Designing an antibody Fv against a DUF4926 domain-containing protein

Target: MQTKFKRGQKVKLLVNPDPEYIEYHEEVSDNPSEIKEIKKGSIGEINIILPNGQYHVEFHDKDGNAIAYVPMAEESLEAAE

Starting heavy chain (HC) and light chain (LC), each numbered sequentially: VH: EVQLVQSGPELKKPGASVKVSCKASGYTSTDGFINWVRQAPGQGLEWMGWIYILLGLPTYADDFKGRFVFSLDTSVSTAYLQISSLKAEDTAVYYCERELYGDNWGQGTLVTVSS VL: DIQVTQSPSSLSASVGDRVTITCITSTDVSNYFNWYQQKPGKVPKLLISGKLTLQPGVPSRFSGSGSGTDFTLTISSLQPEDVATYYCLQLQDSPDTFGQGTKVEIK

In silico complex, binder last:
């Protein structure tokens, strides 16, 4: 089935995500002040297309390490790059 | 430091059902995906599908749509694979594997279906 | 569904030999391609993930190369402990697809 975004594509959040559904990588908490806020305008990467039509979006720190994931509806995302 | 511990081996007759458990420890168990992988005796690895833990959303490979059901009980950090109407060709080792938090495989559960 | 063709199905080589195992996919899988090792009687172990990233604790004699549709696992100098069946996996699109496996033996 064809979808608007594909795995690995960069996307920008058009809305703030629901904080309850943000999955933080456990190792990120060692230094909480370094955790980047995930909000409207944040750039993420499509990790997985979920069976309900949402996207599992991955966010990275400045060094390229995955720090968080959040399910987002397609209409809440736009292509970036 | 995640460990996945699967339930023990099962000997079943054709037509029966089986429920394999995969209990996680060393993490909250609310995030990521649990993959299920089958390996028939002497054969290769076969991806059966996964379940997205946060939302309880299963995805099945085509050959596993129907008699195979993935489920979760997050209160005990356990994923389940249920196989109904067992057939001889369901004889295999069934692995669970957790995605997104390292390379973590359960030890495998042998299901033997024999008359 | 993305098809994955792995070759050879088996091989026999001497200690110290360079060994290559190839997987070809039906469509571009870019950075979503893994290699696994399964020693006899053991669970599979991830060797190389995503962007050809060697996993922690995996000997440096293992390397991955390739892109798009053509991927190769190389063992630069085969050791006795490398006797195993090796599998590639594409995880670009669901359903994920394993290669058929390559059984590596010491002759």
């Amino acid at each position: 089935m064809q979808t608007k975004f594909k795995r690995g594509q960069k996307v920008k959040l058009l809305v703030n995500p629901d904080p309850e559904y943000i999955e933080y990588h456990e190792e990120v908490s060692d230094n909480p002040s370094e955790i980047k806020e995930i909000k409207k305008g944040s750039i993420g990467e499509i990790n997985i297309i979920l069976p309900n039509g949402q996207y599992h979006v991955e966010f990275h720190d400045k060094d390229g390490n995955a720090i968080a994931y959040v399910p987002m509806a397609e209409e809440s995302l736009e292509a970036a790059e | 430091e995640v460990q996945l511990v699967q339930s023990g081996p099962e000997l079943k007759k054709p037509g029966a059902s089986v429920k394999v458990s995969c209990k996680a420890s060393g993490y909250t168990s609310t995030d990521g995906f649990i993959n299920w992988v089958r390996q028939a005796p002497g054969q290769g690895l076969e991806w059966m599908g996964w379940i997205y833990i946060l939302l309880g959303l299963p995805t099945y490979a085509d050959d596993f749509k129907g008699r195979f059901v993935f489920s979760l009980d997050t209160s005990v950090s356990t994923a389940y694979l249920q196989i109904s109407s067992l057939k001889a060709e369901d004889t295999a080792v069934y692995y669970c594997e957790r995605e997104l938090y390292g390379d973590n495989w359960g030890q495998g559960t042998l299901v033997t279906v024999s008359s | 569904d993305i098809q994955v063709t792995q070759s050879p199905s088996s091989l026999s080589a001497s200690v110290g030999d360079r060994v290559t195992i190839t997987c070809i996919t039906s469509t571009d899988v870019s950075n979503y391609f893994n290699w696994y090792q399964q020693k006899p009687g053991k669970v599979p172990k991830l060797l190389i993930s995503g962007k050809l990233t060697l996993q922690p604790g995996v000997p440096s004699r293992f390397s991955g190369s390739g892109s798009g549709t053509d991927f190769t696992l190389t063992i630069s100098s085969l050791q006795p402990e490398d006797v195993a069946t090796y599998y590639c996996l594409q995880l670009q699109d669901s359903p994920d697809t394993f290669g058929q496996g390559t059984k590596v033996e010491i002759k």

All structures and binding outcomes here are computed by a model rather than measured.

What happens with the swap HC Phe33Met, where the ring rests on target Ile48, Leu50 and His56? The design scores far below the start, which remains the baseline. The model cannot place it reliably on the target. Methionine is also hydrophobic, so this patch probably needs the shape of a rigid ring.

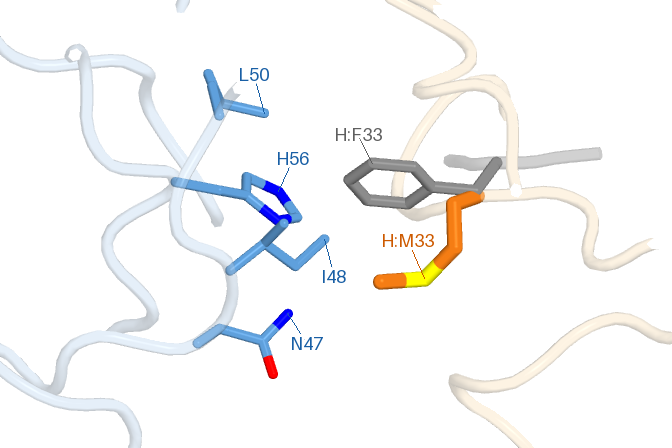
HC Phe33Met near target Ile48, Leu50 and His56, with the old side chain gray, the new one orange and target residues blue. Each close-up shows one of several predicted models, with close polar atoms joined by dashes; only those that persist from model to model count as bonds in the text.

How about HC Asp31Thr, Phe33Ile and Leu54Gly together? Asp31 sits near the like charge of target Glu23, Phe33 covers the patch just described, and Leu54 touches target Tyr21, Glu23 and Pro71. This design comes out far behind in the prediction, with no dependable pose. Lost hydrophobic packing may outweigh any relief of repulsion.

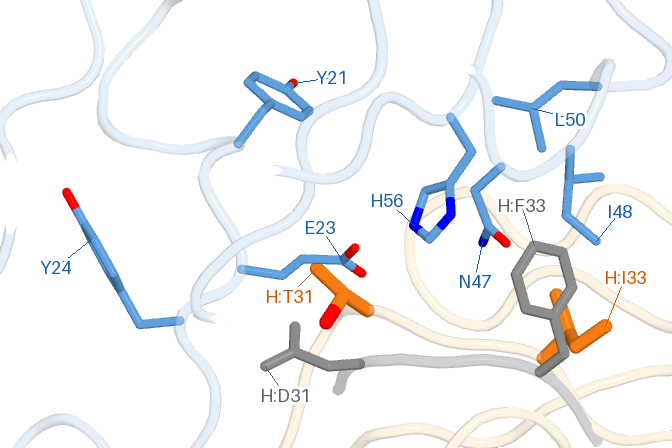
HC Asp31Thr and Phe33Ile, laid onto the earlier pose, near target Glu23, Ile48, Leu50 and His56.

What do HC Thr59Trp and LC Leu91Asp do? Thr59 grazes target Pro51, and Leu91 hydrogen-bonds through its backbone to target Arg7. The pair is predicted to stabilize the complex and enters the baseline. Trp59 lies against Pro51, while Asp91 keeps the backbone bond and adds a salt bridge to Arg7, which loses its bridge to HC Glu99. Either the added packing or the new charge partner could be responsible.

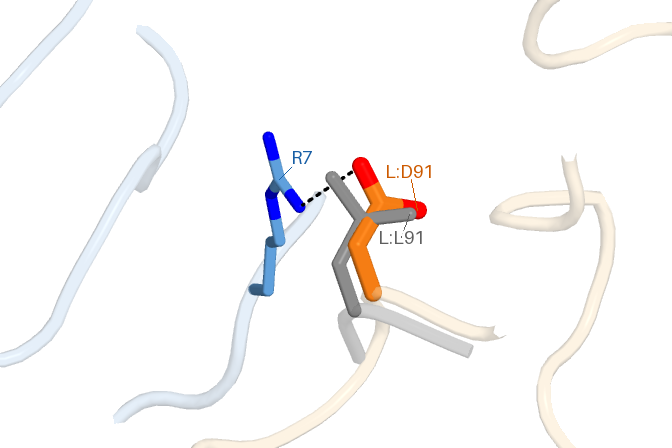
LC Leu91Asp beside target Arg7.

Where do HC Thr28Ile, Asp31Asn and Tyr101Phe lead, together with LC Tyr32Phe? Thr28 has no stable contact, Asp31 presses against target Glu23, Tyr101 touches target His25, and Tyr32 lies on target Arg7 and Gly8. By the model, this design is more likely to bind, and all four swaps are carried forward.

Asn31 hydrogen-bonds to the target's Tyr21 backbone and His56 and, through its own backbone, to Glu23. Phe101 also reaches target Tyr69, while Ile28 and LC Phe32 change little. Nearby, HC Tyr52 loses its hydrogen bond to Glu23. Removing a negative charge beside that glutamate plausibly helps, though no swap is tested alone.

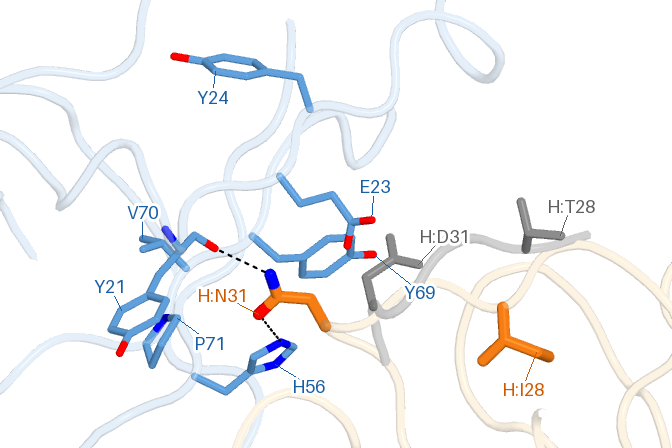
HC Asp31Asn and Thr28Ile with target Tyr21, Glu23, His56 and Tyr69.

How does the complex respond to HC Asn31Phe, HC Phe33Trp and LC Phe32Gln? These replace the hydrogen-bonding asparagine, the ring on target Ile48, Leu50 and His56, and the ring on target Arg7 and Gly8. Binding is predicted to be much weaker, and no trustworthy pose emerges. Crowding in the HC loop or lost LC packing could each explain it.

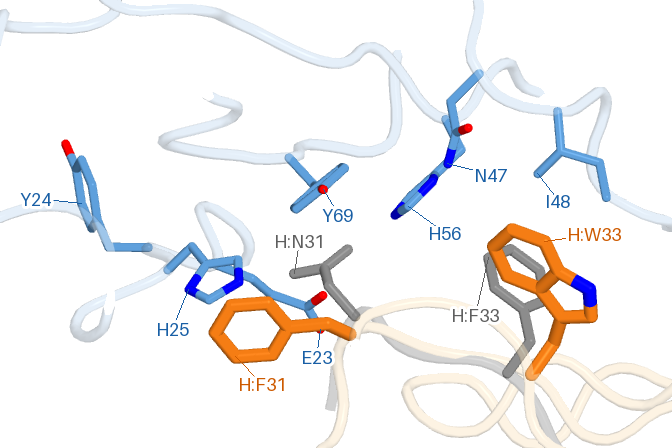
HC Asn31Phe and Phe33Trp near target Glu23, Ile48, His56 and Tyr69.

And HC Asn31Gly, Tyr52Lys and Leu54Thr? Asn31 holds the bonds around target Glu23, Tyr52 covers target Leu50 and His56, and Leu54 meets target Tyr21 and Pro71. The design scores far below the baseline, and its placement is uncertain. It gives up an amide and puts polar groups against largely hydrophobic surfaces, any of which may be costly.

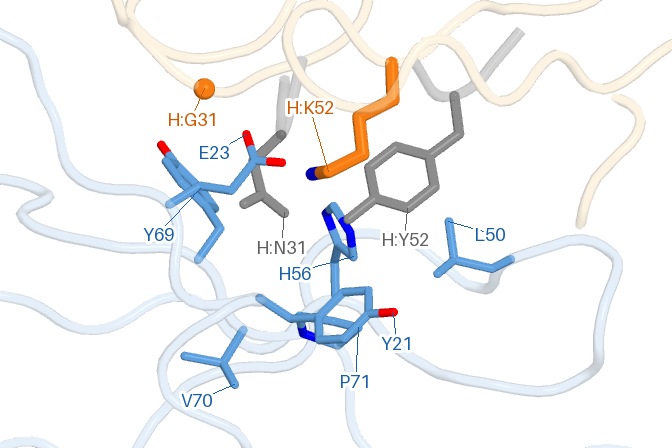
HC Asn31Gly and Tyr52Lys near target Glu23, Leu50, His56 and Pro71.

What does HC Tyr52Phe do alone, at that same ring on target Leu50 and His56? It is predicted to bind more tightly and becomes the baseline. Phe52 keeps both contacts and adds target Pro71, while HC Asn31 settles against His56. The hydroxyl had lost its Glu23 partner, so shedding it may spare the cost of burying an unpaired polar group.

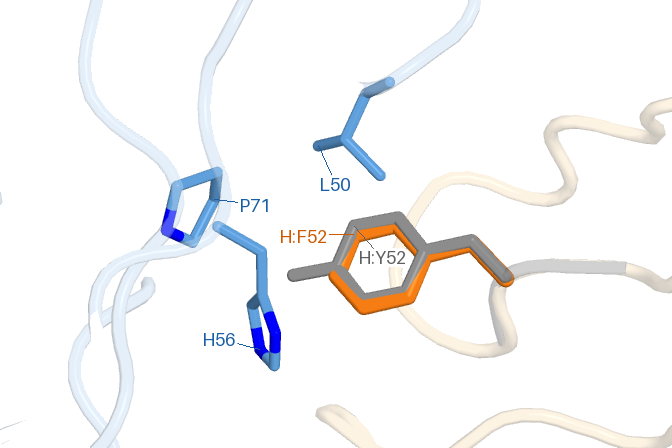
HC Tyr52Phe with target Leu50, His56 and Pro71.

What follows from HC Trp59Thr with LC Gln92Asn? Trp59 lies on target Pro51, and Gln92 only brushes target Arg7. The prediction hardly moves, so the baseline stands. Thr59 makes just a glancing contact, as does Asn92, and a salt bridge appears between LC Lys51 and target Glu45. Tryptophan seems dispensable, which hints that LC Asp91 supplied the earlier gain.

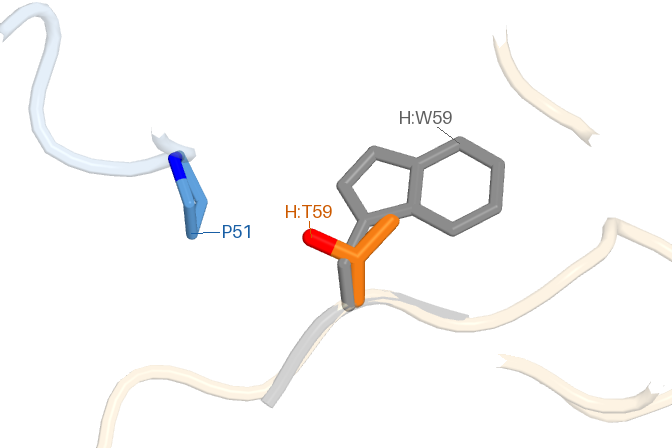
HC Trp59Thr beside target Pro51.

What about HC Ser29Phe, HC Leu100Gly and LC Asn31Arg? Ser29 hydrogen-bonds to target Glu23, Leu100 leans on target Tyr69, and LC Asn31 has no regular partner. This design comes out ahead in the prediction and is the new baseline.

LC Arg31 forms a salt bridge with target Glu45, while Phe29 and Gly100 make little or no contact. The first HC loop rearranges its contacts: it gives up several bonds to Glu23, Ile28 engages target Glu26, and Asn31 trades the target's Tyr21 backbone for that of Tyr24. The charge pair is an appealing explanation, but these shifts could matter too.

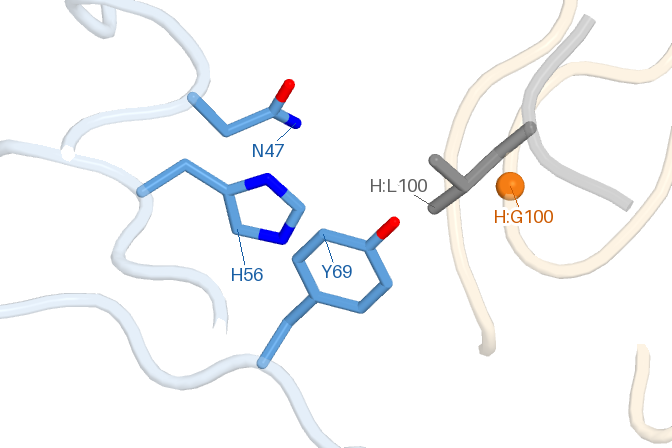
HC Leu100Gly with target Asn47, His56 and Tyr69.

In this setting, what do HC Phe52Tyr and LC Gln92Asn do? Phe52 now touches target Glu23, Leu50 and His56, and Gln92 still skims target Arg7. The design scores level with the baseline and is not kept. Tyr52 retains the packing and hydrogen-bonds to Glu23, while Asn92 stays peripheral. With a partner available, the hydroxyl apparently pays for its burial.

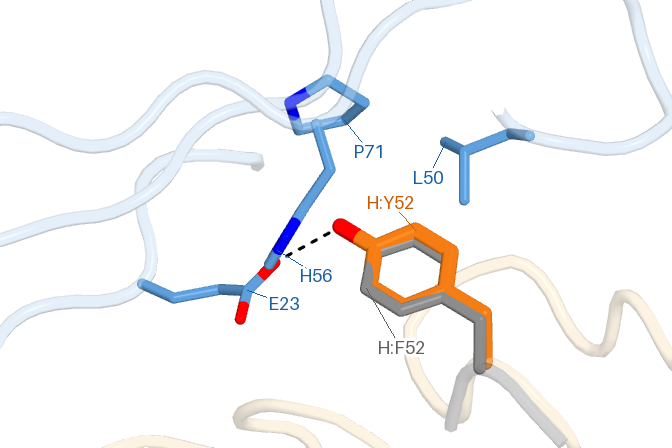
HC Phe52Tyr with target Glu23, Leu50, His56 and Pro71.

What comes of HC Phe52Ile, HC Leu57His and LC Ser94Ile? Phe52 has the contacts just described, Leu57 rests on target Pro51 and Asn52, and Ser94 scarcely reaches target Ile48. The swaps are predicted to destabilize the complex greatly, leaving no reliable pose. Losing the ring at HC 52 is a reasonable suspect, although the other swaps may share the blame.

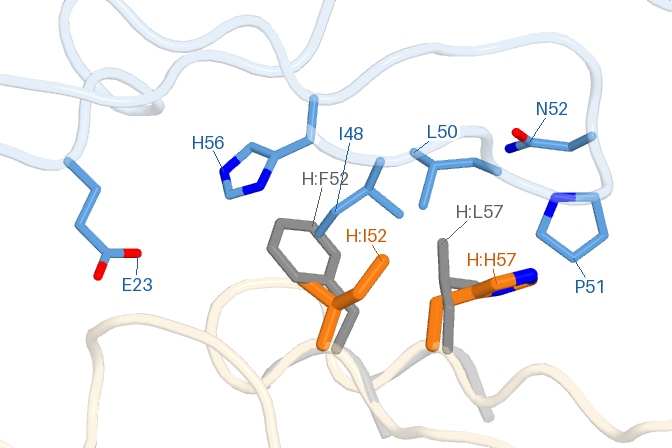
HC Phe52Ile and Leu57His near target Leu50, Pro51, Asn52 and His56.

Does HC Pro58Thr matter, where the proline grazes target Pro51? Predicted binding is about the same, and the baseline stays. Threonine touches just as lightly, though HC Leu57 gains contact with target Leu50. The loop evidently does not depend on proline's rigidity.

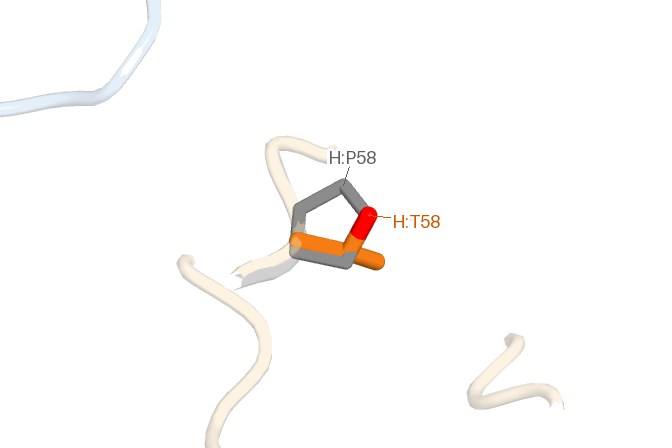
HC Pro58Thr, with no target residue close enough to draw.

How do HC Asn31Asp and LC Gln92Asn fare? HC Asn31 lies against target Glu23 and bonds to the target's Tyr24 backbone, while Gln92 remains at the fringe of target Arg7. By the model, this design is less likely to bind. Asp31 loses that bond and puts a negative charge beside Glu23, and HC Ile28 lets go of target Glu26. Since Gln92Asn appeared in two neutral designs, the aspartate is the likely cause.

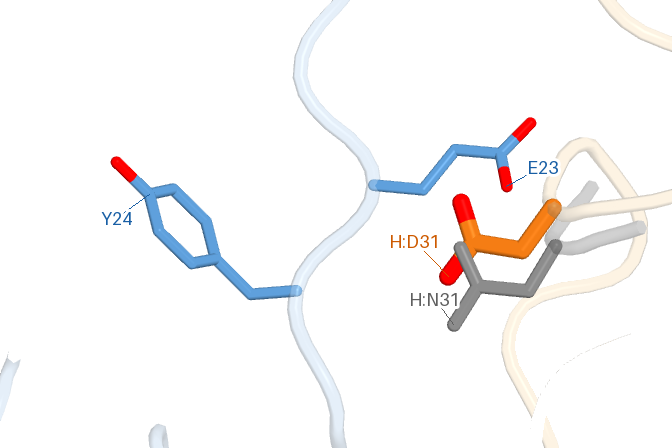
HC Asn31Asp with target Glu23 and Tyr24.

What if HC Phe52Tyr, at the ring on target Glu23, Leu50 and His56, is paired with LC Val29Ile, which has no lasting target contact? The prediction is a tie, and neither swap is adopted. Tyr52 again bonds to Glu23, and Ile29 stays out of contact. Either ring appears to serve here.

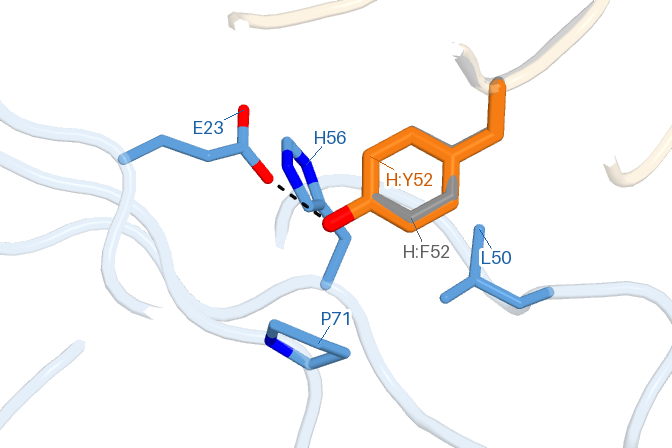
HC Phe52Tyr among target Glu23, Leu50, His56 and Pro71.

And HC Gly56Asn, at a glycine with no consistent target contact? It scores about the same as the baseline, which is retained. Asparagine finds no partner either, so it probably has little to add.

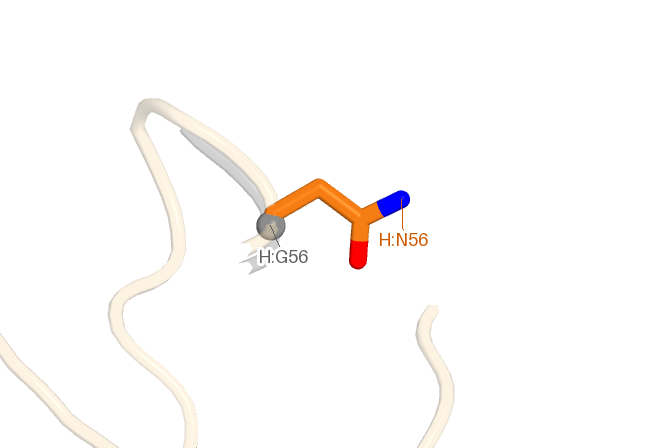
HC Gly56Asn, with no target residue near enough to show.

The best design carries HC Thr28Ile, Ser29Phe, Asp31Asn, Tyr52Phe, Thr59Trp, Leu100Gly and Tyr101Phe, plus LC Asn31Arg, Tyr32Phe and Leu91Asp. It comes out far ahead of the start in the prediction, with a confidently modelled interface.

Its sequences: VH: EVQLVQSGPELKKPGASVKVSCKASGYIFTNGFINWVRQAPGQGLEWMGWIFILLGLPWYADDFKGRFVFSLDTSVSTAYLQISSLKAEDTAVYYCEREGFGDNWGQGTLVTVSS VL: DIQVTQSPSSLSASVGDRVTITCITSTDVSRFFNWYQQKPGKVPKLLISGKLTLQPGVPSRFSGSGSGTDFTLTISSLQPEDVATYYCLQDQDSPDTFGQGTKVEIK

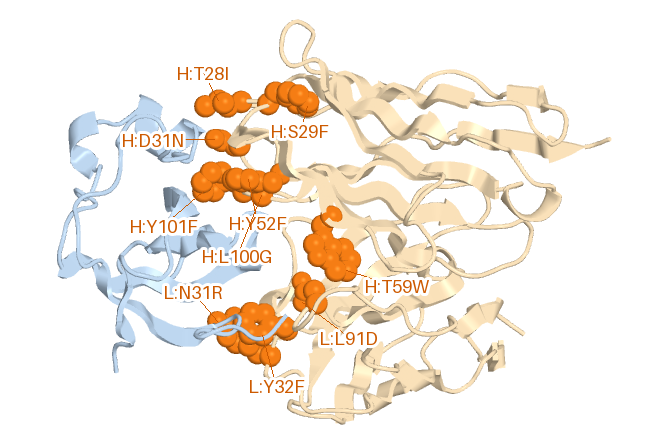
The final complex, with the target pale blue, the binder pale orange and side chains that differ from the start as orange spheres.

So what does this target want? The predictions favor aromatic cover over its Ile48, Leu50 and His56 patch: phenylalanine at HC 33, and phenylalanine at HC 52, or tyrosine if its hydroxyl can reach Glu23. Around this core, the best model has HC Trp50 and Leu57 near target Pro51, HC Leu54 and Leu55 on target Tyr21 and Pro71, HC Phe101 against target His25 and Tyr69, and LC Phe32 on target Arg7 and Gly8.

At the polar positions, they favor a neutral asparagine at HC 31 beside target Glu23, and designs with LC Asp91 facing target Arg7 and LC Arg31 facing target Glu45, although those charge pairs were never tested alone. HC 56, 58 and 59 and LC 29 and 92 appear tolerant. The predictions argue against a negative charge at HC 31, against replacing HC Phe33, and against combinations that remove the ring at HC 52 or the nearby leucines.